Side-chain replacements in a minibinder against a Bacilli 3'-5' exonuclease

The starting design was a 65-residue, three-helix minibinder modelled against a 3'-5' exonuclease from Bacilli. Its second helix made most of the contacts, with the first helix alongside and the third at the edge of the site. All structures and binding outcomes here were computed, and none was checked by experiment.

Target sequence: MLNYLENNTVKGPNGSFYLGEKMENLQTYIAFDLEFNTVKDKSHLIQLSAVKYEDHKEIAHFDTYVYTAVPLQSFINGLTGITADKLASAPKVDKVIKDFRDFVAETPLVGYNSQKSDLPILAENGLDLVNQYRIDLYDEVFERRSSDLNGIANLKLTSVAAFLGISGKGHDSLEDARMTARVYEAFLELDDNKQLLNQQEKVTGDNPFAALGNFFE

Starting binder: MTNREVLEIFKEVWELMRKKGASERLEDRFYALLSQFLYYLKSGEEPSPAFVRALKSLLEKVKSQ

Structure prediction before any mutation:
Amino acid sequence: MLNYLENNTVKGPNGSFYLGEKMENLQTYIAFDLEFNTVKDKSHLIQLSAVKYEDHKEIAHFDTYVYTAVPLQSFINGLTGITADKLASAPKVDKVIKDFRDFVAETPLVGYNSQKSDLPILAENGLDLVNQYRIDLYDEVFERRSSDLNGIANLKLTSVAAFLGISGKGHDSLEDARMTARVYEAFLELDDNKQLLNQQEKVTGDNPFAALGNFFE
Amino acid sequence: MTNREVLEIFKEVWELMRKKGASERLEDRFYALLSQFLYYLKSGEEPSPAFVRALKSLLEKVKSQ
Repeated sequence: MLNYLENNTVKGPNGSFYLGEKMENLQTYIAFDLEFNTVKDKSHLIQLSAVKYEDHKEIAHFDTYVYTAVPLQSFINGLTGITADKLASAPKVDKVIKDFRDFVAETPLVGYNSQKSDLPILAENGLDLVNQYRIDLYDEVFERRSSDLNGIANLKLTSVAAFLGISGKGHDSLEDARMTARVYEAFLELDDNKQLLNQQEKVTGDNPFAALGNFFE
Repeated sequence: MTNREVLEIFKEVWELMRKKGASERLEDRFYALLSQFLYYLKSGEEPSPAFVRALKSLLEKVKSQ
């Protein structure tokens, strides 16, 4: 089975693996994000969130806090709004991982900087996704920083989303998972628009604005 | 800035690029921004301030060259 992957590429600072020269247009995928608390070099999962997209629409979501007996670092509450009370009543990590595995199944994953953070943290907490197909959207953002995102102030997810006209404040893993999905969808549409504009130019003979006509009276 | 005002900037960039000639890099940037503008038009979202700055920067580059 590995032999059909000969046209695959590895791109970006996090080493995203593509099934071709471009980011794959996934008809079904799960965008995910998590919150964690690190004590003595161990990262303890405290929230896990995801949205499932099918045909460019969110059709399901997963969002849960995770019980931990480890003391919460004081700054976590300020960043996330997550309190010890919420975690004390949350399901234990084994149950969360089982439920998330069932939610994900064989579905491709989309994350933001997930190769360096989210995926190692999930592995530390009992879910190894090394063989799951995945896109780290940060790699696309990095590749597009001088083209589609030229002039952007930084490559934080909220800054990328704002640049693309996607509303969201961040600081919540479900909101960040949704923002990740919407950025992915925006890149897919940008690529489609570039293809359309190129085809229109060849057919219409130098009127690049023909594709915009329906939006202006 | 309205969508019509944004369109007028794109038209000015286009006219300057045709008049002065443009590198492949400048043409690629023009079409990347135009595809993003089409994205805003289809979605109904307003162009972000960062997008508007990027488009104005392209205009200045084409004017200076």

Binder residues L7, F10, W14, F30, L34, F37, L38 and L41 lay against a hydrophobic stretch of the target comprising P208, F209, L212, F215 and F216. Binder S35, Y39 and K42 faced a more polar surface around target E189, N193 and K194. Each variant was built on and compared with the reference, meaning the best design up to that point.

The first variant was F10L+E45A. Binder F10, in helix 1, rested on target F209, and E45, in a loop, lay against target G165. Predicted binding was improved, and this became the reference. L10 still met F209, while A45 hardly reached G165. Leucine apparently sufficed against that ring, but the gain could not be assigned to either replacement.

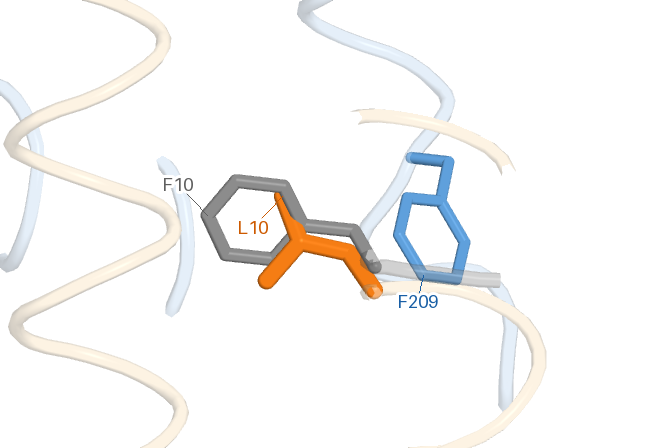
F10L beside target F209, with the old side chain gray, the new one orange and the target blue. Throughout, dashed lines are the polar contacts of just the one model drawn; a bond that most other predictions lack is treated as absent in the text.

L34S+F37L changed helix 2, where L34 contacted target L197, P208, F209 and L212, and F37 contacted target L212 and F216. Computed binding went down. S34 kept only F209, and L37 had no consistent partner. Lost hydrophobic coverage probably outweighed additions elsewhere, including a salt bridge from binder K42 to target E189.

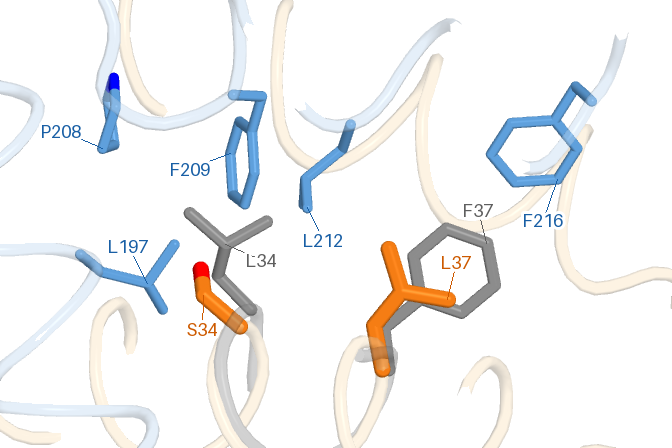
L34S+F37L with target L197, P208, F209, L212 and F216.

L34F+S48K enlarged the same leucine and replaced a loop serine that hydrogen-bonded to the backbone of target F163. The calculation disfavored the pair. F34 retained the leucine's partners, while K48 touched F163 without the hydrogen bond. Either that loss or crowding by the ring could have been responsible.

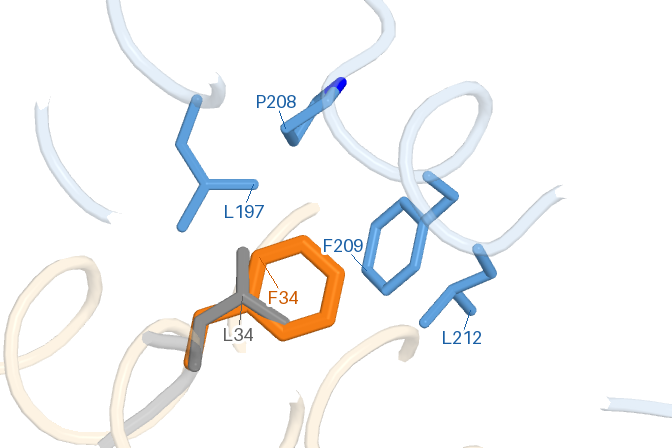
L34F among target L197, P208, F209 and L212.

Y39E replaced a helix 2 tyrosine that lay against target L164, A186, E189 and L190 and hydrogen-bonded to the L164 backbone. Predicted binding was weaker. The glutamate sat close to target E189 and lost the other contacts, suggesting a cost from putting two negative charges together.

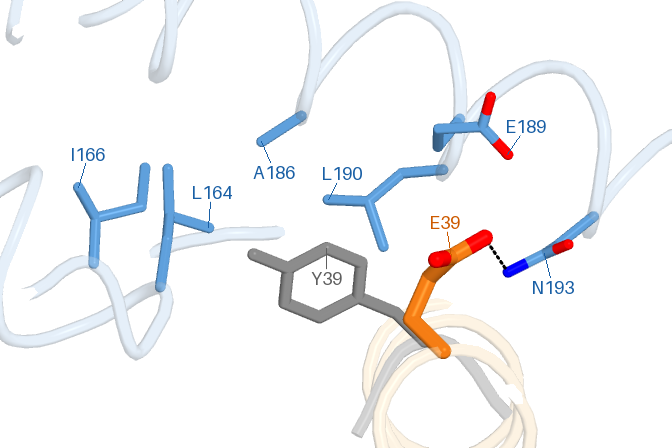
Y39E with target L164, I166, A186, E189, L190 and N193.

In A32S+S48T, the old helix 2 alanine only grazed target S147, D148 and K194, and S48 bonded to the backbone of target F163. This variant was predicted to bind better and became the reference. S32 hydrogen-bonded to D148, T48 preserved the backbone bond, and binder L38 gained target L197. A hydroxyl beside an aspartate was a plausible source of the gain, although neither replacement was tested alone.

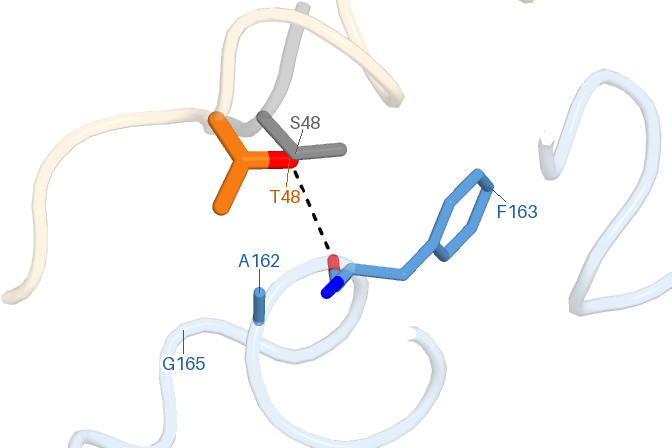
S48T beside target A162, F163 and G165.

K42R altered a helix 2 lysine that hydrogen-bonded to target N193 and leaned on target F215. Predicted binding was reduced. Arginine made both of those contacts, but binder L38 lost target L197 and F215, so the bulkier charged group may have disturbed neighboring packing.

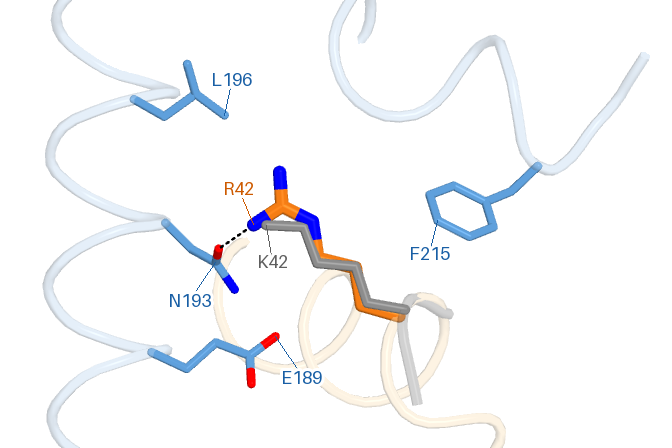
K42R with target E189, N193, L196 and F215.

F30Y+L41F changed two helix 2 residues, F30 against target P208 and F209, and L41 against target L212, F215 and F216. Computed binding fell sharply. The binder could not be placed reliably on the target, leaving no new contacts to interpret and no way to separate the two effects.

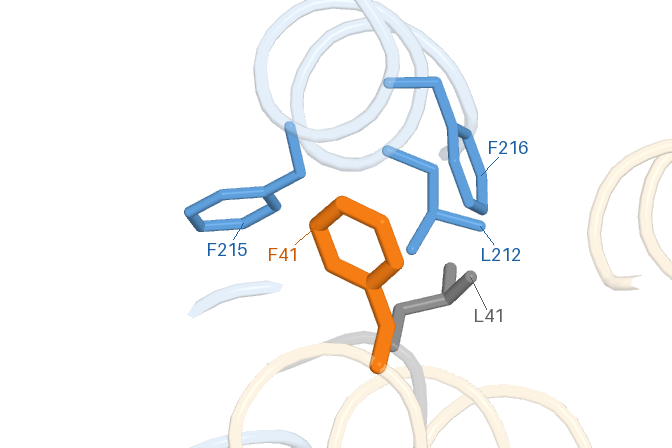
L41F with target L212, F215 and F216.

R29M removed a positive charge from helix 2, where the arginine only brushed target S146 and N150. The variant was predicted to bind worse. Methionine made similarly faint contact with N150, and binder L38 lost target L197. The local contacts offered little explanation.

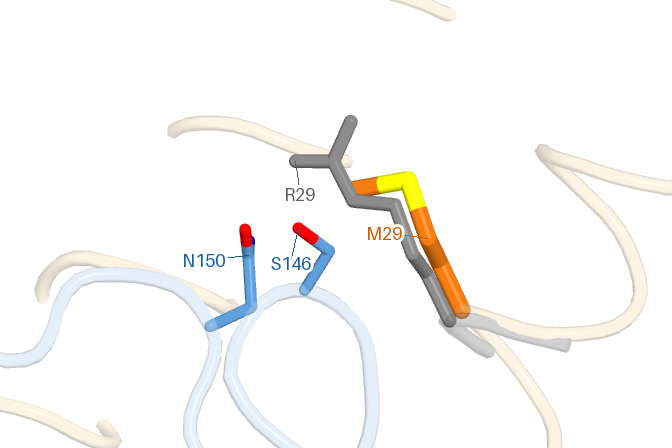
R29M near target S146 and N150.

Next came L34I+L38Q. Binder L34 sat among target L197, P208, F209 and L212, while L38, a helical turn along, touched target N193, L197 and F215. The calculation strongly disfavored this variant and gave no dependable binding arrangement. Altered branching at 34 or a polar amide at 38 might have suited the hydrophobic surface poorly.

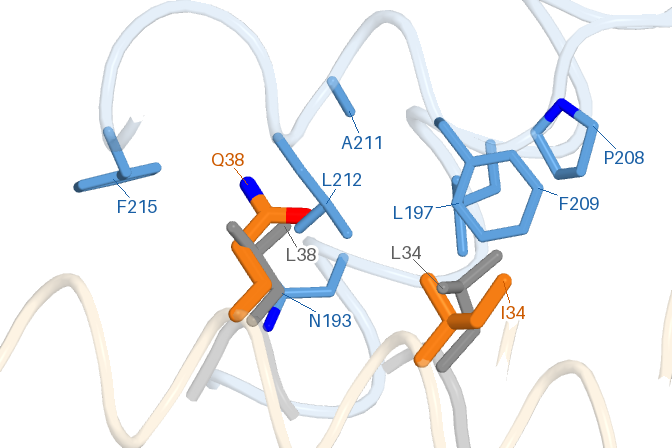
L34I+L38Q with target N193, L197, P208, F209, A211, L212 and F215.

L41I changed only the shape of the side chain lying against target L212, F215 and F216. Predicted binding was much weaker. Isoleucine kept both phenylalanines but lost L212, and binder L38 shifted from target L197 to L212. Because isoleucine has the same volume as leucine but branches nearer the backbone, the result suggested that precise fit mattered here beyond hydrophobicity.

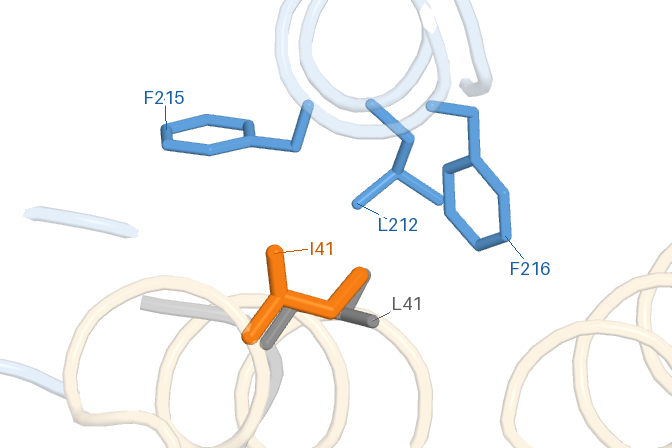
L41I against target L212, F215 and F216.

Q36H+L41V replaced that leucine together with helix 2 residue Q36, which touched target D148 and L190 and hydrogen-bonded to the D148 backbone. Computed binding dropped steeply. H36 contacted target F163 and L190 without the bond, and V41 missed target L212 just as isoleucine had. That shared loss pointed toward position 41, though histidine may have contributed.

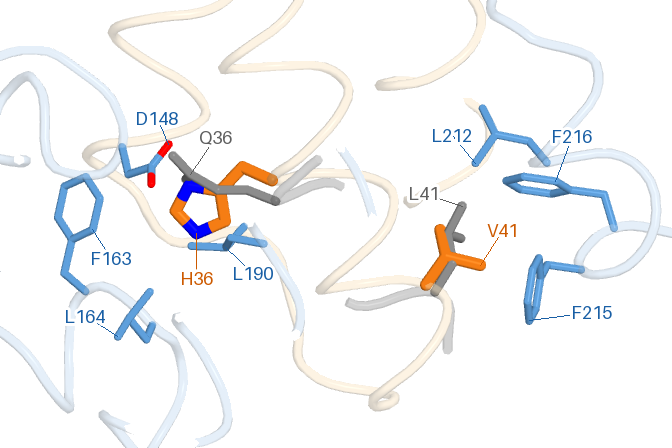
Q36H+L41V with target D148, F163, L164, L190, L212, F215 and F216.

Y39S shortened the tyrosine, which in the current reference rested on target A186 and E189. Predicted binding was greatly improved, making this the new reference. S39 hydrogen-bonded to target E189 and N193, and binder S32 added a bond to the backbone of target D148, although binder Y40 and T48 lost theirs to target F163. A small hydrogen-bond donor seemed to suit this spot better than a bulky ring or an acid.

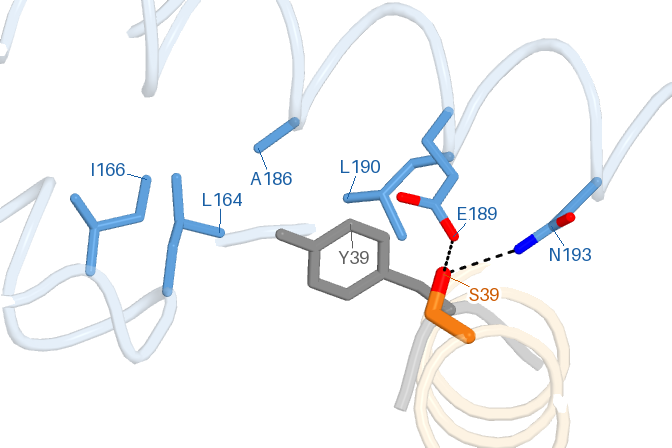
Y39S with target L164, I166, A186, E189, L190 and N193.

F30Y+K42Q added a hydroxyl to the ring on target P208 and F209 and replaced the lysine bonded to target N193. The pair was predicted to bind far worse. Y30 scarcely reached its partners, Q42 lay on target F215 without the N193 bond, and binder S39 also lost its bond to N193. Both the hydrophobic and polar contacts had suffered, so either replacement could have been the cause.

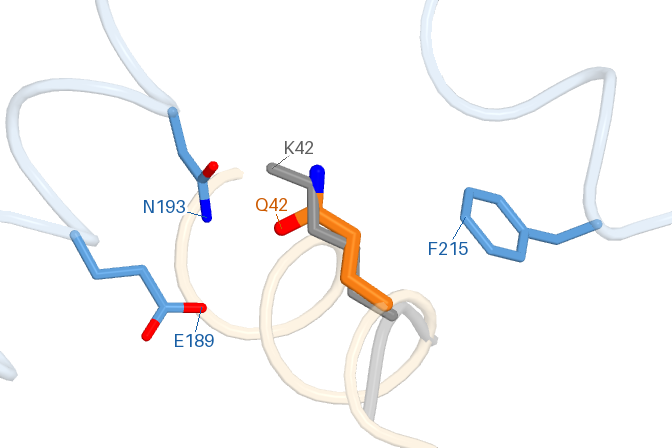
K42Q with target E189, N193 and F215.

S35A+A50S involved helices 2 and 3. Binder S35 hydrogen-bonded to the backbone of target L190, bonded through its own backbone to target N193 and touched target K194, while A50 rested on target F163. Predicted binding was essentially unchanged, and the reference stayed. A35 kept N193 and K194, and S50 kept F163. The L190 bond and the bond from binder S39 to N193 disappeared without evident net cost.

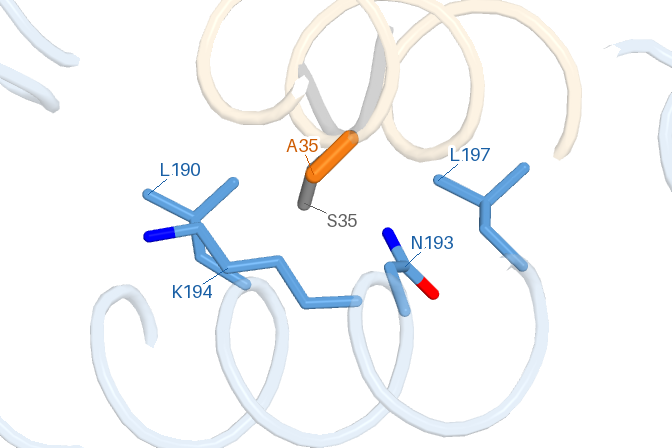
S35A with target L190, N193, K194 and L197.

Y31K replaced a helix 2 tyrosine hydrogen-bonded to target E201. Computed binding held about level, and the replacement was not carried forward. Lysine formed a salt bridge with E201 and a hydrogen bond to target N198, but binder L34 lost target L197 and L212. The gains and losses may have cancelled.

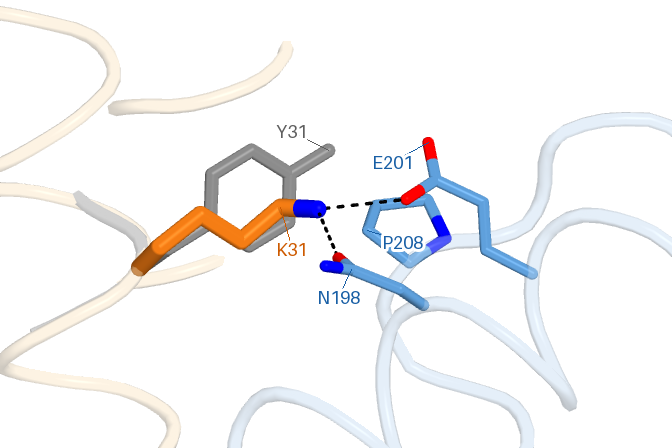
Y31K beside target N198, E201 and P208.

S35A was then tried alone, removing the hydroxyl bonded to the backbone of target L190. The calculation showed no clear preference, so serine remained. Alanine again kept target N193 and K194 while binder S39 lost its N193 bond, suggesting that the hydroxyl at 35 was dispensable.

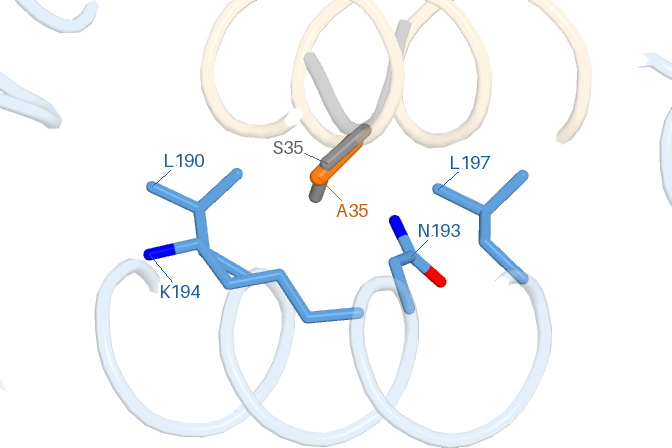
S35A alone, among target L190, N193, K194 and L197.

In K11M+A54Q, the old helix 1 lysine lay on target F209, and the helix 3 alanine only skimmed target N150. Predicted binding was about the same, and neither replacement was kept. M11 still touched F209, and Q54 reached target F163. Methionine probably stood in for the hydrocarbon part of lysine.

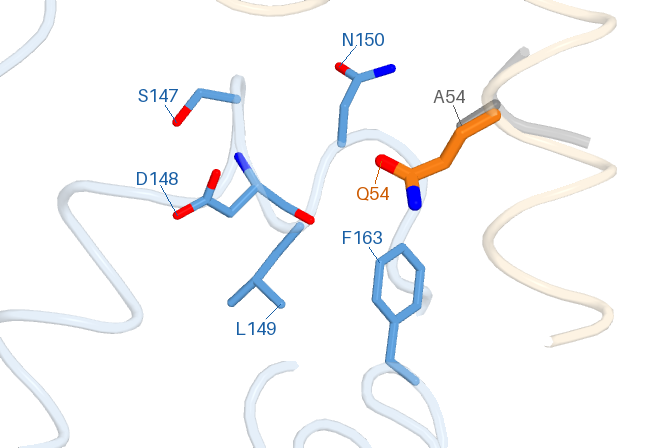
A54Q with target S147, D148, L149, N150 and F163.

R29K+L34F changed the arginine now resting on target N150 and the leucine among target L197, P208, F209 and L212. Predicted binding was greatly reduced. Both new residues kept those partners, but binder F37 and L41 lost L212, and binder L38 lost target F215. The larger ring may have displaced its neighbors, consistent with the earlier L34F variant, although an effect of losing arginine could not be excluded.

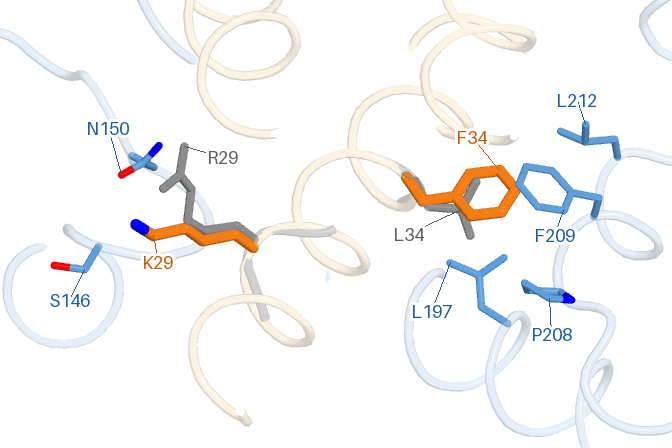
R29K+L34F with target S146, N150, L197, P208, F209 and L212.

The best design overall was F10L+A32S+Y39S+E45A+S48T. It was predicted to bind far better than the start, with a confidently modelled interface.

Final binder: MTNREVLEILKEVWELMRKKGASERLEDRFYSLLSQFLSYLKSGAEPTPAFVRALKSLLEKVKSQ

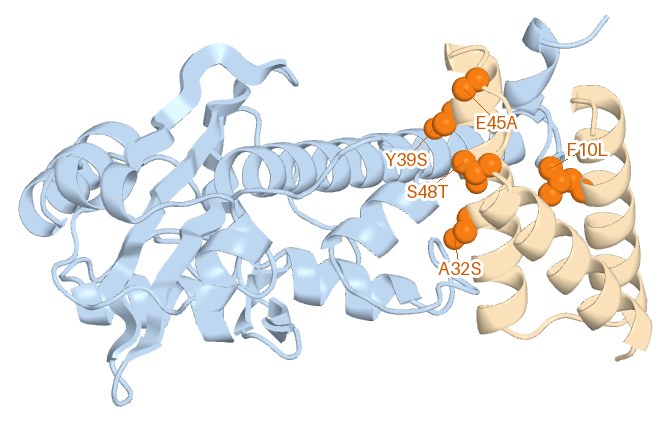
The final complex, with the target pale blue, the binder pale orange and side chains that differ from the start as orange spheres.

Taken together, the predictions favored a closely fitted hydrophobic face over target P208, F209, L212, F215 and F216, built from binder F30, L34, F37, L38 and L41 and flanked by L7, L10 and W14. The case for leucine at 41 was clearest, since isoleucine alone was strongly disfavored. Every variant altering binder position 30, 34, 37 or 38 also had weaker predicted binding, though each carried two replacements.

On the polar side, the calculation favored small hydroxyl-bearing residues facing the target's acids: serine at binder position 39 beside target E189 and N193 and, less certainly, serine at 32 beside target D148. It also favored keeping binder R29 and K42, while tolerating the replacements tried at 11, 31, 35, 50 and 54. The predictions argued against an acid facing target E189 and against changing the size, branching or polarity of the central hydrophobic residues in helix 2, even where a replacement looked conservative.